Student: The target is a bacterial methylated-DNA-[protein]-cysteine S-methyltransferase DNA binding domain-containing protein: MSKKQEVLEYLQTIPKGKVTTYKNIAKIFGIHPRAVAMYMKHNKFPDKYPCYKVVAHNGNLSGYNTEKGVSEKIERLRNDGIEVSDGKIDEKYII

The starting antibody Fv, numbered sequentially along each chain, is: VH: QVQLVQSGAEVKKPGASVKVSCKASGYTFTDAYMNWVRQAPGQGLEWMGDIDTEDGDTQYDKKFQGRVTMTRDTSISTAYMELSRLRSDDTAVYYCARIPLFPGYNYDTAVWGQGTTVTVSS VL: DIQMTQSPSFLSASVGDRVTITCRASQGIDNLLAWYQQKPEKAPKRLIYAISNLESGVPSRFSGSGSGTEFTLTISSLQPEDFATYYCQQGLSRTDTFGQGTKLEIK

Co-folded model of the target and the binder:
Amino acid sequence: MSKKQEVLEYLQTIPKGKVTTYKNIAKIFGIHPRAVAMYMKHNKFPDKYPCYKVVAHNGNLSGYNTEKGVSEKIERLRNDGIEVSDGKIDEKYII
Amino acid sequence: QVQLVQSGAEVKKPGASVKVSCKASGYTFTDAYMNWVRQAPGQGLEWMGDIDTEDGDTQYDKKFQGRVTMTRDTSISTAYMELSRLRSDDTAVYYCARIPLFPGYNYDTAVWGQGTTVTVSS
Amino acid sequence: DIQMTQSPSFLSASVGDRVTITCRASQGIDNLLAWYQQKPEKAPKRLIYAISNLESGVPSRFSGSGSGTEFTLTISSLQPEDFATYYCQQGLSRTDTFGQGTKLEIK
Repeated sequence: MSKKQEVLEYLQTIPKGKVTTYKNIAKIFGIHPRAVAMYMKHNKFPDKYPCYKVVAHNGNLSGYNTEKGVSEKIERLRNDGIEVSDGKIDEKYII
Repeated sequence: QVQLVQSGAEVKKPGASVKVSCKASGYTFTDAYMNWVRQAPGQGLEWMGDIDTEDGDTQYDKKFQGRVTMTRDTSISTAYMELSRLRSDDTAVYYCARIPLFPGYNYDTAVWGQGTTVTVSS
Repeated sequence: DIQMTQSPSFLSASVGDRVTITCRASQGIDNLLAWYQQKPEKAPKRLIYAISNLESGVPSRFSGSGSGTEFTLTISSLQPEDFATYYCQQGLSRTDTFGQGTKLEIK
């Protein structure tokens, strides 16, 4: 199983109403956060592997996707019961 | 336009330290990692480490662990690399580089500084 | 650490030739492979990221392919400005690793 597939499957373990960070995933799998970001960018099955639940360490959503991609990320987060304010997520949601 | 401008050439004696600066412009400094790469004369590229310019978190190659310190000053959009206990085989050109993970976002190209020549001679 | 080994270390070719440079990783690196071009006394330029994606402004004669542990950079019809040193780089590990380089010289 590739490292990418292991990371993608890990996303399925994130509880409803919670998110994690690129740095946290990187730590768990012993890889660089840039590798995690590439796996999220190239995730072809975002409904199966909820990449919208991965945010920057400071809770920031910006710097990840295209303009439309961030809007969709916000919508999916809100549908999961997570508040998004000024492009950021409160640390209470971050595991 | 994105630019990385490095400090000028240095001549050092063995045992000294060198601190190279890298001033960034044309992008949001805290949104990207800054990498440091060196190249000894006639040799290949050698990755030394990087720094997350937002929080200062660093990662160093084992070869440099204990001798290198990477820092940044976000108020002047400048990254620094300091290498201590210099040896003659540390003679190299030192580059800073912003290497985005993928284009088509805020930062769609890799950008390198012009390089800083450090000569260590006894 | 992940070791990146390039072959050949030196390549002599003529304008118009098709050239192939190979990079081997000591373990699987998924698609986290980039290619760089460096001309004498200049900083490197990234040509390709994620195995096969061309950077903006890179001519279409450059292409990348591969998977797992073996990757190739191909120049379909060599031009005078393509004589340079080429490096692969993996981005998976917590530390970056470059291959040793392939110097492409005019025959």

Tutor: Every structure and binding outcome here comes from computation rather than measurement.

Student: Would the VH Tyr105Gly mutant be a stronger or a weaker candidate for binding?

Tutor: Neither; it is predicted to be equivalent. In CDR-H3, VH Tyr105 rests against target Ser62, while glycine has no lasting contact. New contacts elsewhere, with target His57 and Lys41, may compensate. The starting design remains the reference, our best so far.

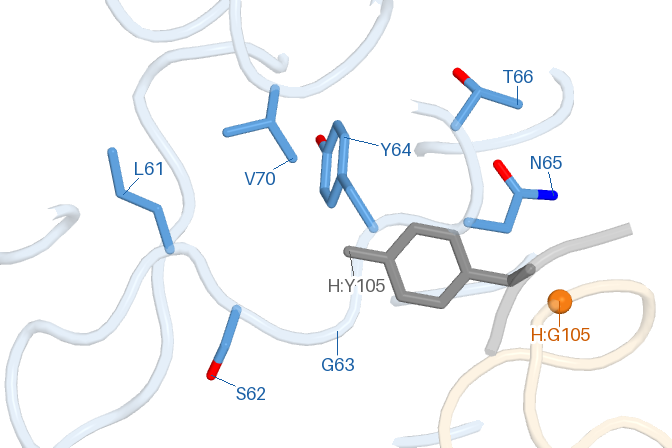
VH Tyr105Gly near target Ser62, Gly63 and Tyr64, with the old side chain gray, the new one orange and target residues blue. Here and below, any dashes link polar atoms that lie close in one sampled model; the text goes by what most predictions agree on, which may be fewer bonds.

Student: What happens to binding when the binder carries VH Leu101Lys?

Tutor: Predicted binding improves greatly, and this becomes the reference. The leucine lies against target Arg34, whereas lysine only grazes it and target Ala37. Target Arg34 gives up a hydrogen bond with VL Gly91 and a salt bridge with VL Asp96, but gains packing from VH Ile99 and a hydrogen bond from the VH Pro100 backbone. VH Phe102 also reaches target Ser62. The benefit may therefore come from how the surrounding loop settles.

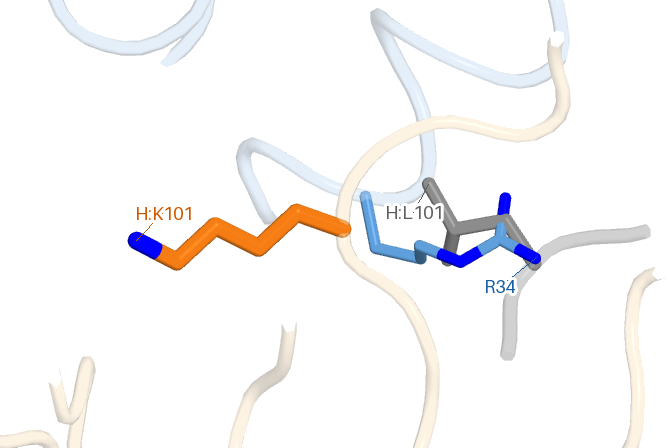
VH Leu101Lys beside target Arg34, with the old binder laid onto the new pose.

Student: Do VH Phe102His and VL Leu92Ser together strengthen binding?

Tutor: No, modelled binding gets weaker. Histidine keeps the phenylalanine's contacts with target Tyr22, Ala56 and Ser62. In CDR-L3, serine loses the leucine's packing against target Ile31 and its backbone hydrogen bond with target His32. Target Arg34 regains VL Asp96 but loses its bonds to VH Pro100 and VH Asp108. Less hydrophobic packing is a plausible cause, though neither change is isolated.

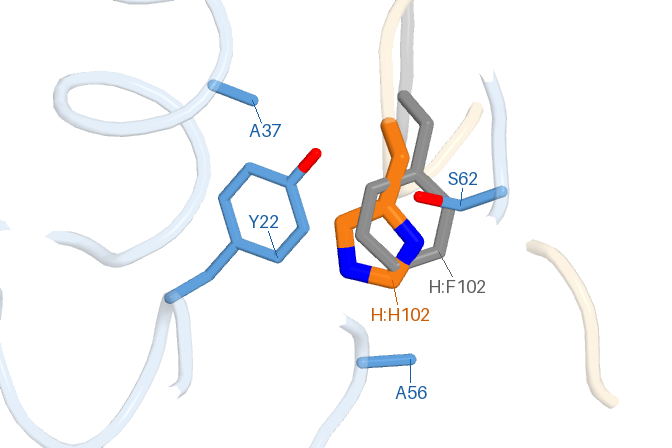
VH Phe102His among target Tyr22, Ala37, Ala56 and Ser62.

Student: Would VH Pro103Trp make a stronger or a weaker candidate?

Tutor: Weaker, the prediction suggests. Proline nestles against target Arg34, Ala37, Met38 and Lys41. Tryptophan trades target Arg34 and Met38 for Met40 and Tyr64, and VL Tyr49 gains a hydrogen bond to target Lys41. Proline's compact, rigid ring may hold CDR-H3 against this helix better.

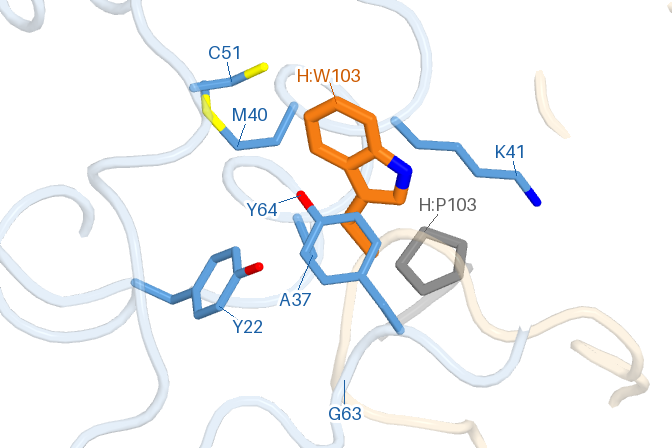
VH Pro103Trp with target Ala37, Met40, Lys41 and Tyr64.

Student: What happens to binding with VL Arg94Glu?

Tutor: It is expected to stay level, so the reference stands. Both side chains lie against target Gly30 and Ile31, suggesting that charge matters little at this CDR-L3 position. The salt bridge from VH Asp108 to target Arg34 disappears without an evident net cost.

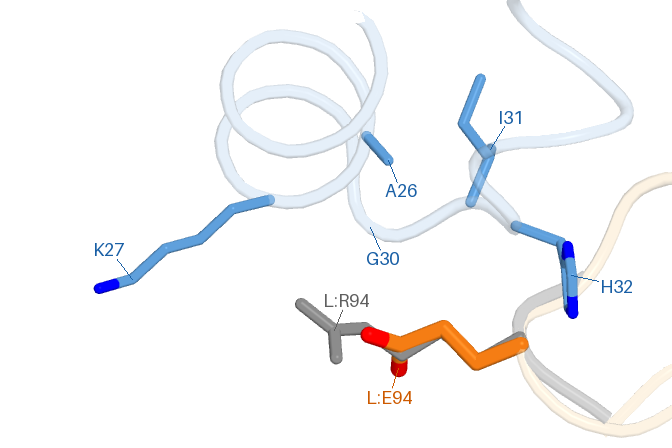
VL Arg94Glu beside target Gly30, Ile31 and His32.

Student: Does pairing VH Tyr33Met with VL Arg94Leu strengthen binding?

Tutor: No, predicted binding gets much weaker. In CDR-H1, VH Tyr33 presses against target His32, which methionine hardly reaches. Leucine preserves the contacts with target Gly30 and Ile31. Among other shifts, VH Asp57 loses its salt bridge to target Lys23, and VH Pro100 its hydrogen bond to target Arg34. I suspect the missing aromatic ring, but the pair cannot be separated.

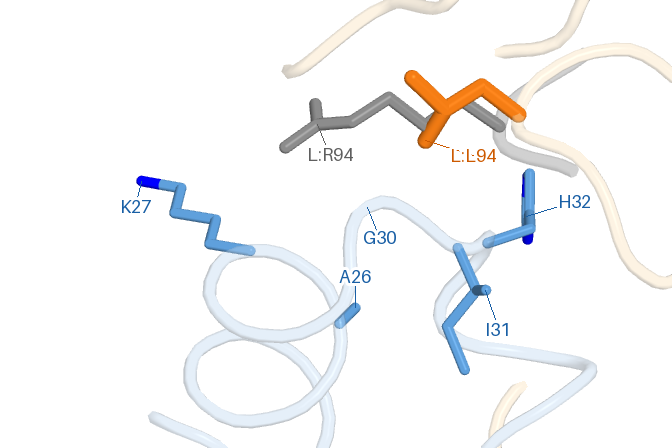
VL Arg94Leu near target Gly30, Ile31 and His32.

Student: Would a mutant with VH Asp108Leu and VL Leu92Ile be stronger or weaker?

Tutor: Weaker, by the prediction. In CDR-H3, VH Asp108 forms a salt bridge with target Arg34, while leucine finds no stable partner. Isoleucine retains the packing against target Ile31 and the backbone bond with target His32, and adds target Lys3. Either the lost charge pairing or isoleucine's branching near the backbone could contribute.

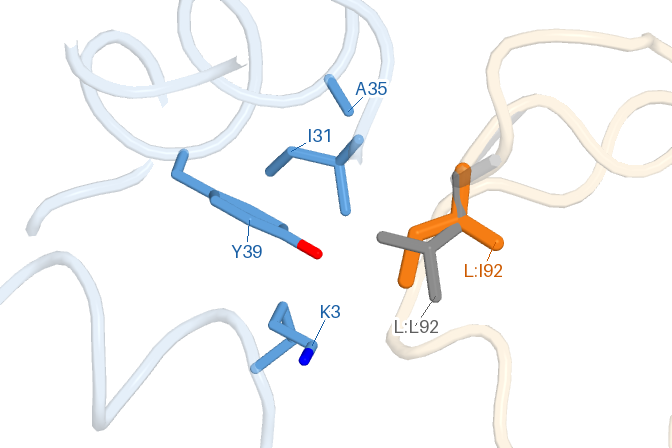
VL Leu92Ile among target Lys3, Ile31, Ala35 and Tyr39.

Student: What happens when the binder carries VH Gly104Phe?

Tutor: Binding is predicted to improve, and this mutant becomes the reference. Glycine only brushes target Lys41, whereas phenylalanine lies across target Met40, Lys41, Gly63 and Tyr64. A substantial side chain at this CDR-H3 position probably covers surface, where a target helix and loop meet, that glycine leaves exposed.

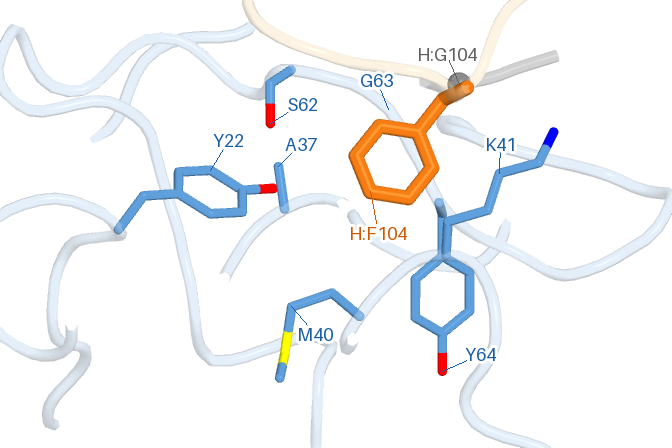
VH Gly104Phe with target Met40, Lys41, Gly63 and Tyr64.

Student: Do VL Arg94Pro and VL Asp96Tyr strengthen binding?

Tutor: Yes, computed binding strengthens, and both changes join the reference. Proline stays against target Gly30 and Ile31, although the arginine's hydrogen bond to the target Ile31 backbone goes. VL Asp96 has no persistent contact by this stage, while tyrosine leans on target His32. Ring packing and a stiffer CDR-L3 could both help, so the credit belongs to the pair.

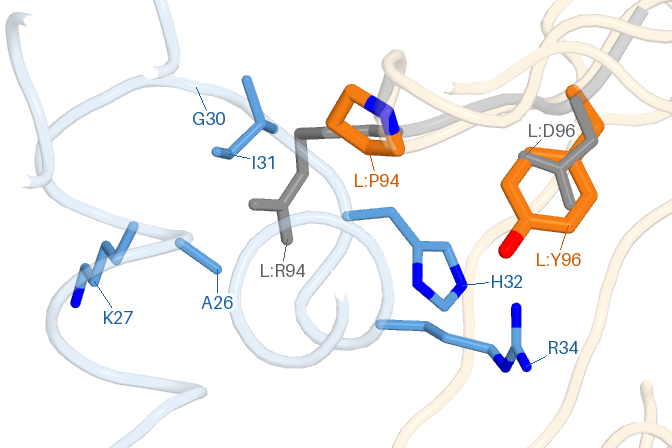
VL Arg94Pro and VL Asp96Tyr near target Gly30, Ile31, His32 and Arg34.

Student: Would VL Asp30Tyr with VL Leu92Ile be a stronger or a weaker candidate?

Tutor: Much weaker, the prediction says. In CDR-L1, VL Asp30 hydrogen-bonds to the target Lys4 backbone and to target Tyr39, which it also lies against. Tyrosine merely rests on target Lys3, while isoleucine keeps the leucine's contacts. VL Asn31 loses its bond to target His42, though CDR-H2 gains bonds to target His57. Losing a compact hydrogen-bond acceptor probably hurts, but isoleucine appears in an earlier weaker pair too and may share the blame.

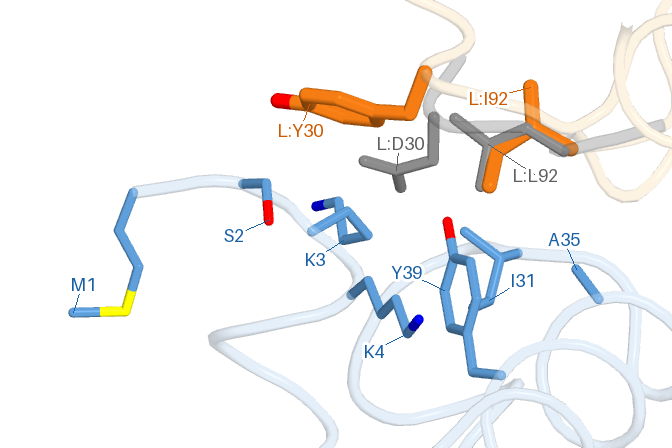
VL Leu92Ile and VL Asp30Tyr with target Lys3, Lys4, Ile31 and Tyr39.

Student: What does VH Lys101Tyr do to binding?

Tutor: Predicted binding deteriorates sharply. Like lysine, tyrosine only skims target Arg34 and Ala37, and it also brushes target Tyr22 and Pro33. The losses lie elsewhere: VH Phe102 leaves target Ala56, VH Asp108 loses its salt bridge to target Arg34, and VL Asp30 its bond to target Lys4. Since lysine also outperforms leucine, a flexible, unbranched, charged chain may let the neighbouring residues sit best.

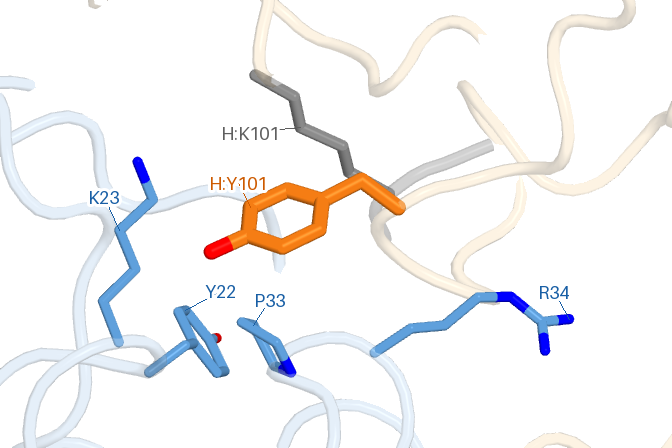
VH Lys101Tyr beside target Tyr22, Lys23, Pro33 and Arg34.

Student: Does VL Gly91His strengthen binding?

Tutor: No, modelled binding stays about the same. Glycine makes only glancing contact with target His32 and Ala35, and histidine only with the latter. VL Tyr49 picks up target Met38 while VL Asn31 loses its bond to target His42, perhaps an even exchange. The reference keeps glycine.

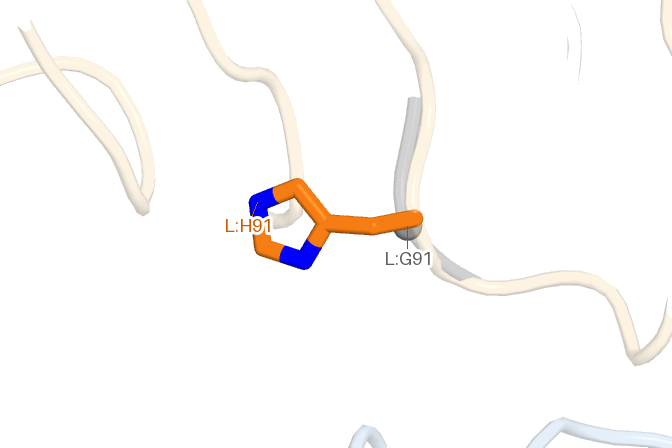
VL Gly91His, with no target residue close enough to be drawn.

Student: Would VH Phe102Trp be stronger or weaker?

Tutor: Neither; the two are predicted to be equivalent, and phenylalanine stays. Both rings sit against target Tyr22, Ala56 and Ser62. This patch seems to have room for a larger aromatic group without offering it anything more to hold.

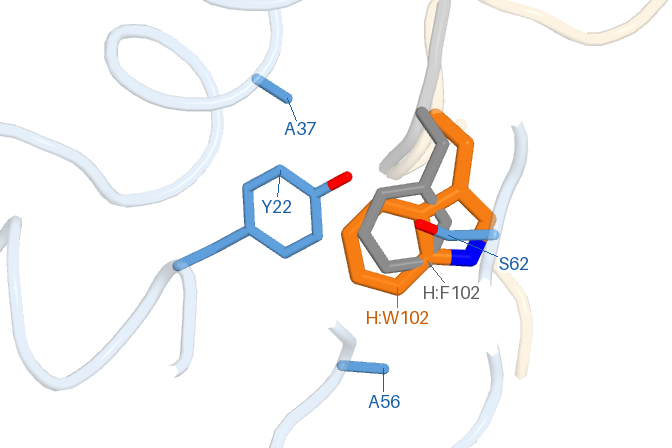
VH Phe102Trp among target Tyr22, Ala37, Ala56 and Ser62.

Student: What happens to binding with VH Thr53Ala?

Tutor: It is expected to stay level. Neither residue at this CDR-H2 position keeps contact with the target, so removing the hydroxyl and methyl groups presumably leaves the interface alone. The change is not carried forward.

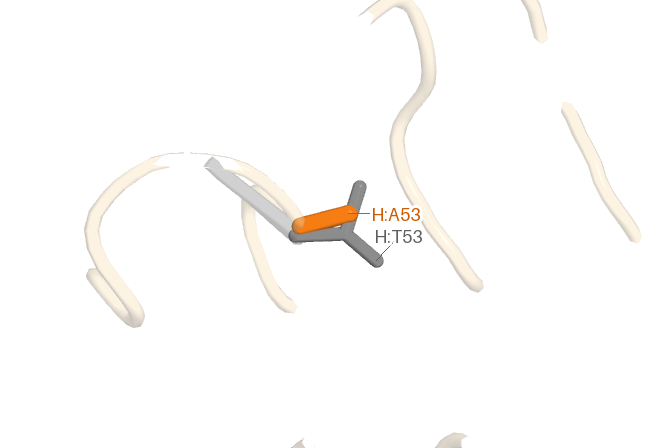
VH Thr53Ala, with no target residue near enough to show.

Student: Does VL Gly91Asp make binding stronger?

Tutor: No, predicted binding is about the same, and the reference holds. Aspartate, like glycine, just grazes target His32 and Ala35, and its charge finds no salt bridge. VL Asn31 again loses its bond to target His42, which suggests that this bond contributes little.

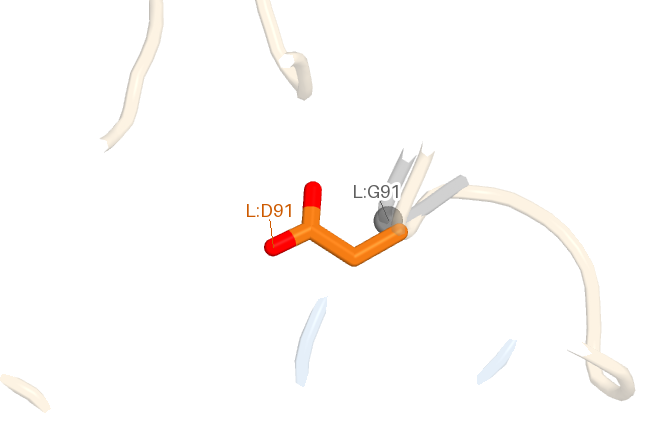
VL Gly91Asp, with no target residue within drawing range.

Student: Would VH Phe104Tyr plus VL Asn31Asp be a stronger or a weaker candidate?

Tutor: Neither, according to the prediction, so neither change is kept. Tyrosine retains the phenylalanine's contacts with target Lys41, Gly63, Tyr64 and Asn65, loses target Met40, and hydrogen-bonds to the target Lys41 backbone. Aspartate reduces the bond with target His42 to a faint touch, and VH Phe102 slips off target Ala56. These gains and losses may be small, or may cancel.

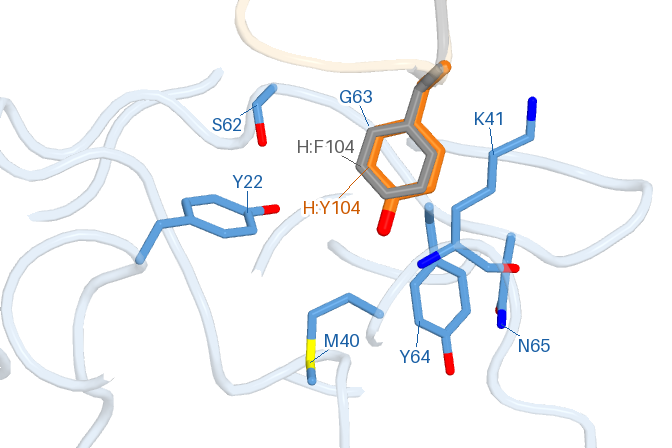
VH Phe104Tyr with target Met40, Lys41, Gly63, Tyr64 and Asn65.

Student: What happens when the binder carries VH Phe102Glu and VL Leu32Tyr?

Tutor: Computed binding deteriorates greatly. Glutamate still touches target Tyr22 and hydrogen-bonds to target Ser62, but loses target Ala56. Tyrosine keeps the leucine's packing against target Ala35, Met38 and Tyr39, adding a bond to the target Ala35 backbone. Nearby, however, VL Asp30 loses its bond to target Lys4 and its packing against target Tyr39, and VL Asn31 its bond to target His42. Charge may suit the phenylalanine's patch poorly, or the bulkier tyrosine may displace CDR-L1.

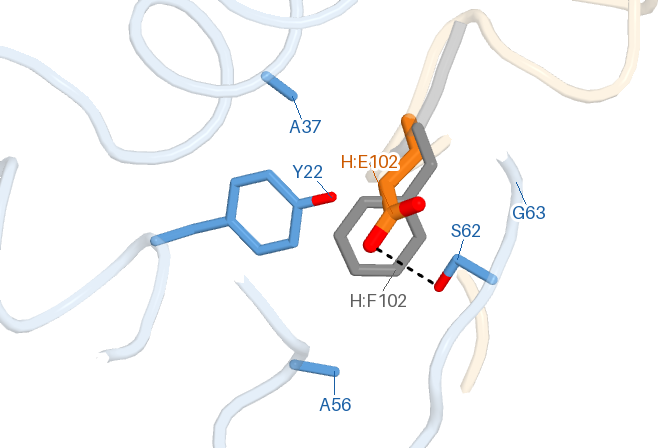
VH Phe102Glu among target Tyr22, Ala56 and Ser62.

Student: Does VH Phe104Met strengthen binding?

Tutor: No, binding is predicted to stay about the same, and phenylalanine remains. Of the ring's contacts with target Met40, Lys41, Gly63, Tyr64 and Asn65, methionine keeps only Lys41. The contacts do not readily explain the tie, although phenylalanine, tyrosine and methionine all press on target Lys41, which may be what glycine lacks.

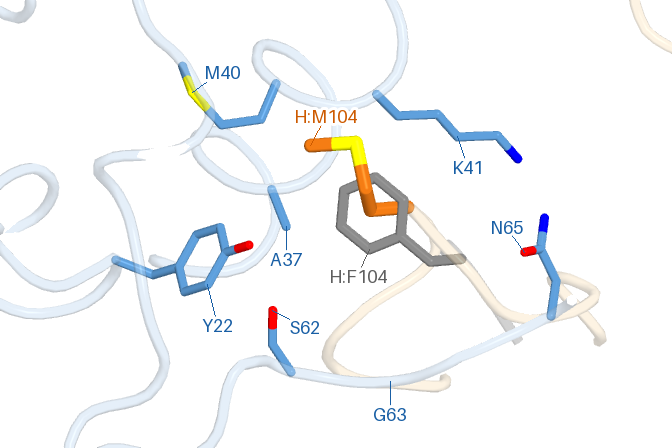
VH Phe104Met near target Met40, Lys41, Gly63 and Asn65.

Student: Which design is best overall?

Tutor: The one carrying VH Leu101Lys, VH Gly104Phe, VL Arg94Pro and VL Asp96Tyr. It is predicted to bind far better than the start, with a confidently modelled interface. Its sequence is: VH: QVQLVQSGAEVKKPGASVKVSCKASGYTFTDAYMNWVRQAPGQGLEWMGDIDTEDGDTQYDKKFQGRVTMTRDTSISTAYMELSRLRSDDTAVYYCARIPKFPFYNYDTAVWGQGTTVTVSS VL: DIQMTQSPSFLSASVGDRVTITCRASQGIDNLLAWYQQKPEKAPKRLIYAISNLESGVPSRFSGSGSGTEFTLTISSLQPEDFATYYCQQGLSPTYTFGQGTKLEIK

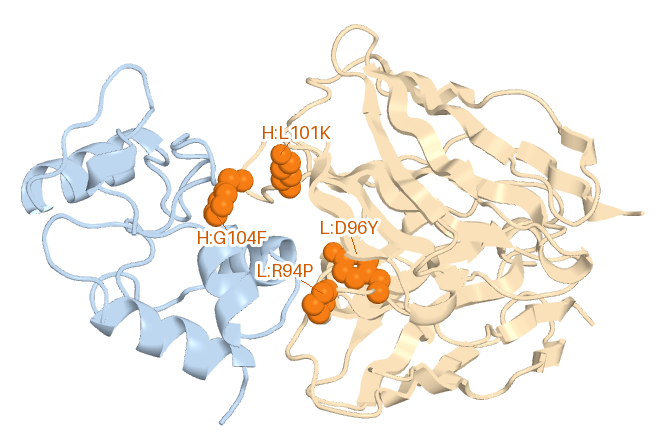
The whole final complex, with the target pale blue, the binder pale orange and side chains that differ from the start as orange spheres.

Student: What does this target want from a binder?

Tutor: In CDR-H3, the predictions favor lysine at VH 101, apparently for its effect on its neighbours, and proline at VH 103 against the target helix. VH 102 suits phenylalanine or tryptophan against target Tyr22, Ala56 and Ser62, and VH 104 a large, mostly hydrophobic side chain reaching target Lys41.

The favored design answers positive charge with aspartates: VH Asp52, Asp55 and Asp57 meet target Lys23, and VH Asp108 meets target Arg34. It surrounds target His32 with the rings of VH Tyr33 and VL Tyr96 and hydrogen bonds from VH Asp50 and the VL Leu92 backbone. VL Leu92 and VL Pro94 cover target Ile31, VL Leu32 lies along the helix, and VL Asp30 bonds to target Lys4 and Tyr39.

The changes tried at VH 53, VH 105 and VL 91 make little predicted difference. The predictions argue against leucine or tyrosine at VH 101, tryptophan at VH 103 and glycine at VH 104. Less certainly, because the evidence comes from pairs, they also discourage polar residues at VH 102 and replacing VH Tyr33, VH Asp108, VL Asp30, VL Leu32 or VL Leu92.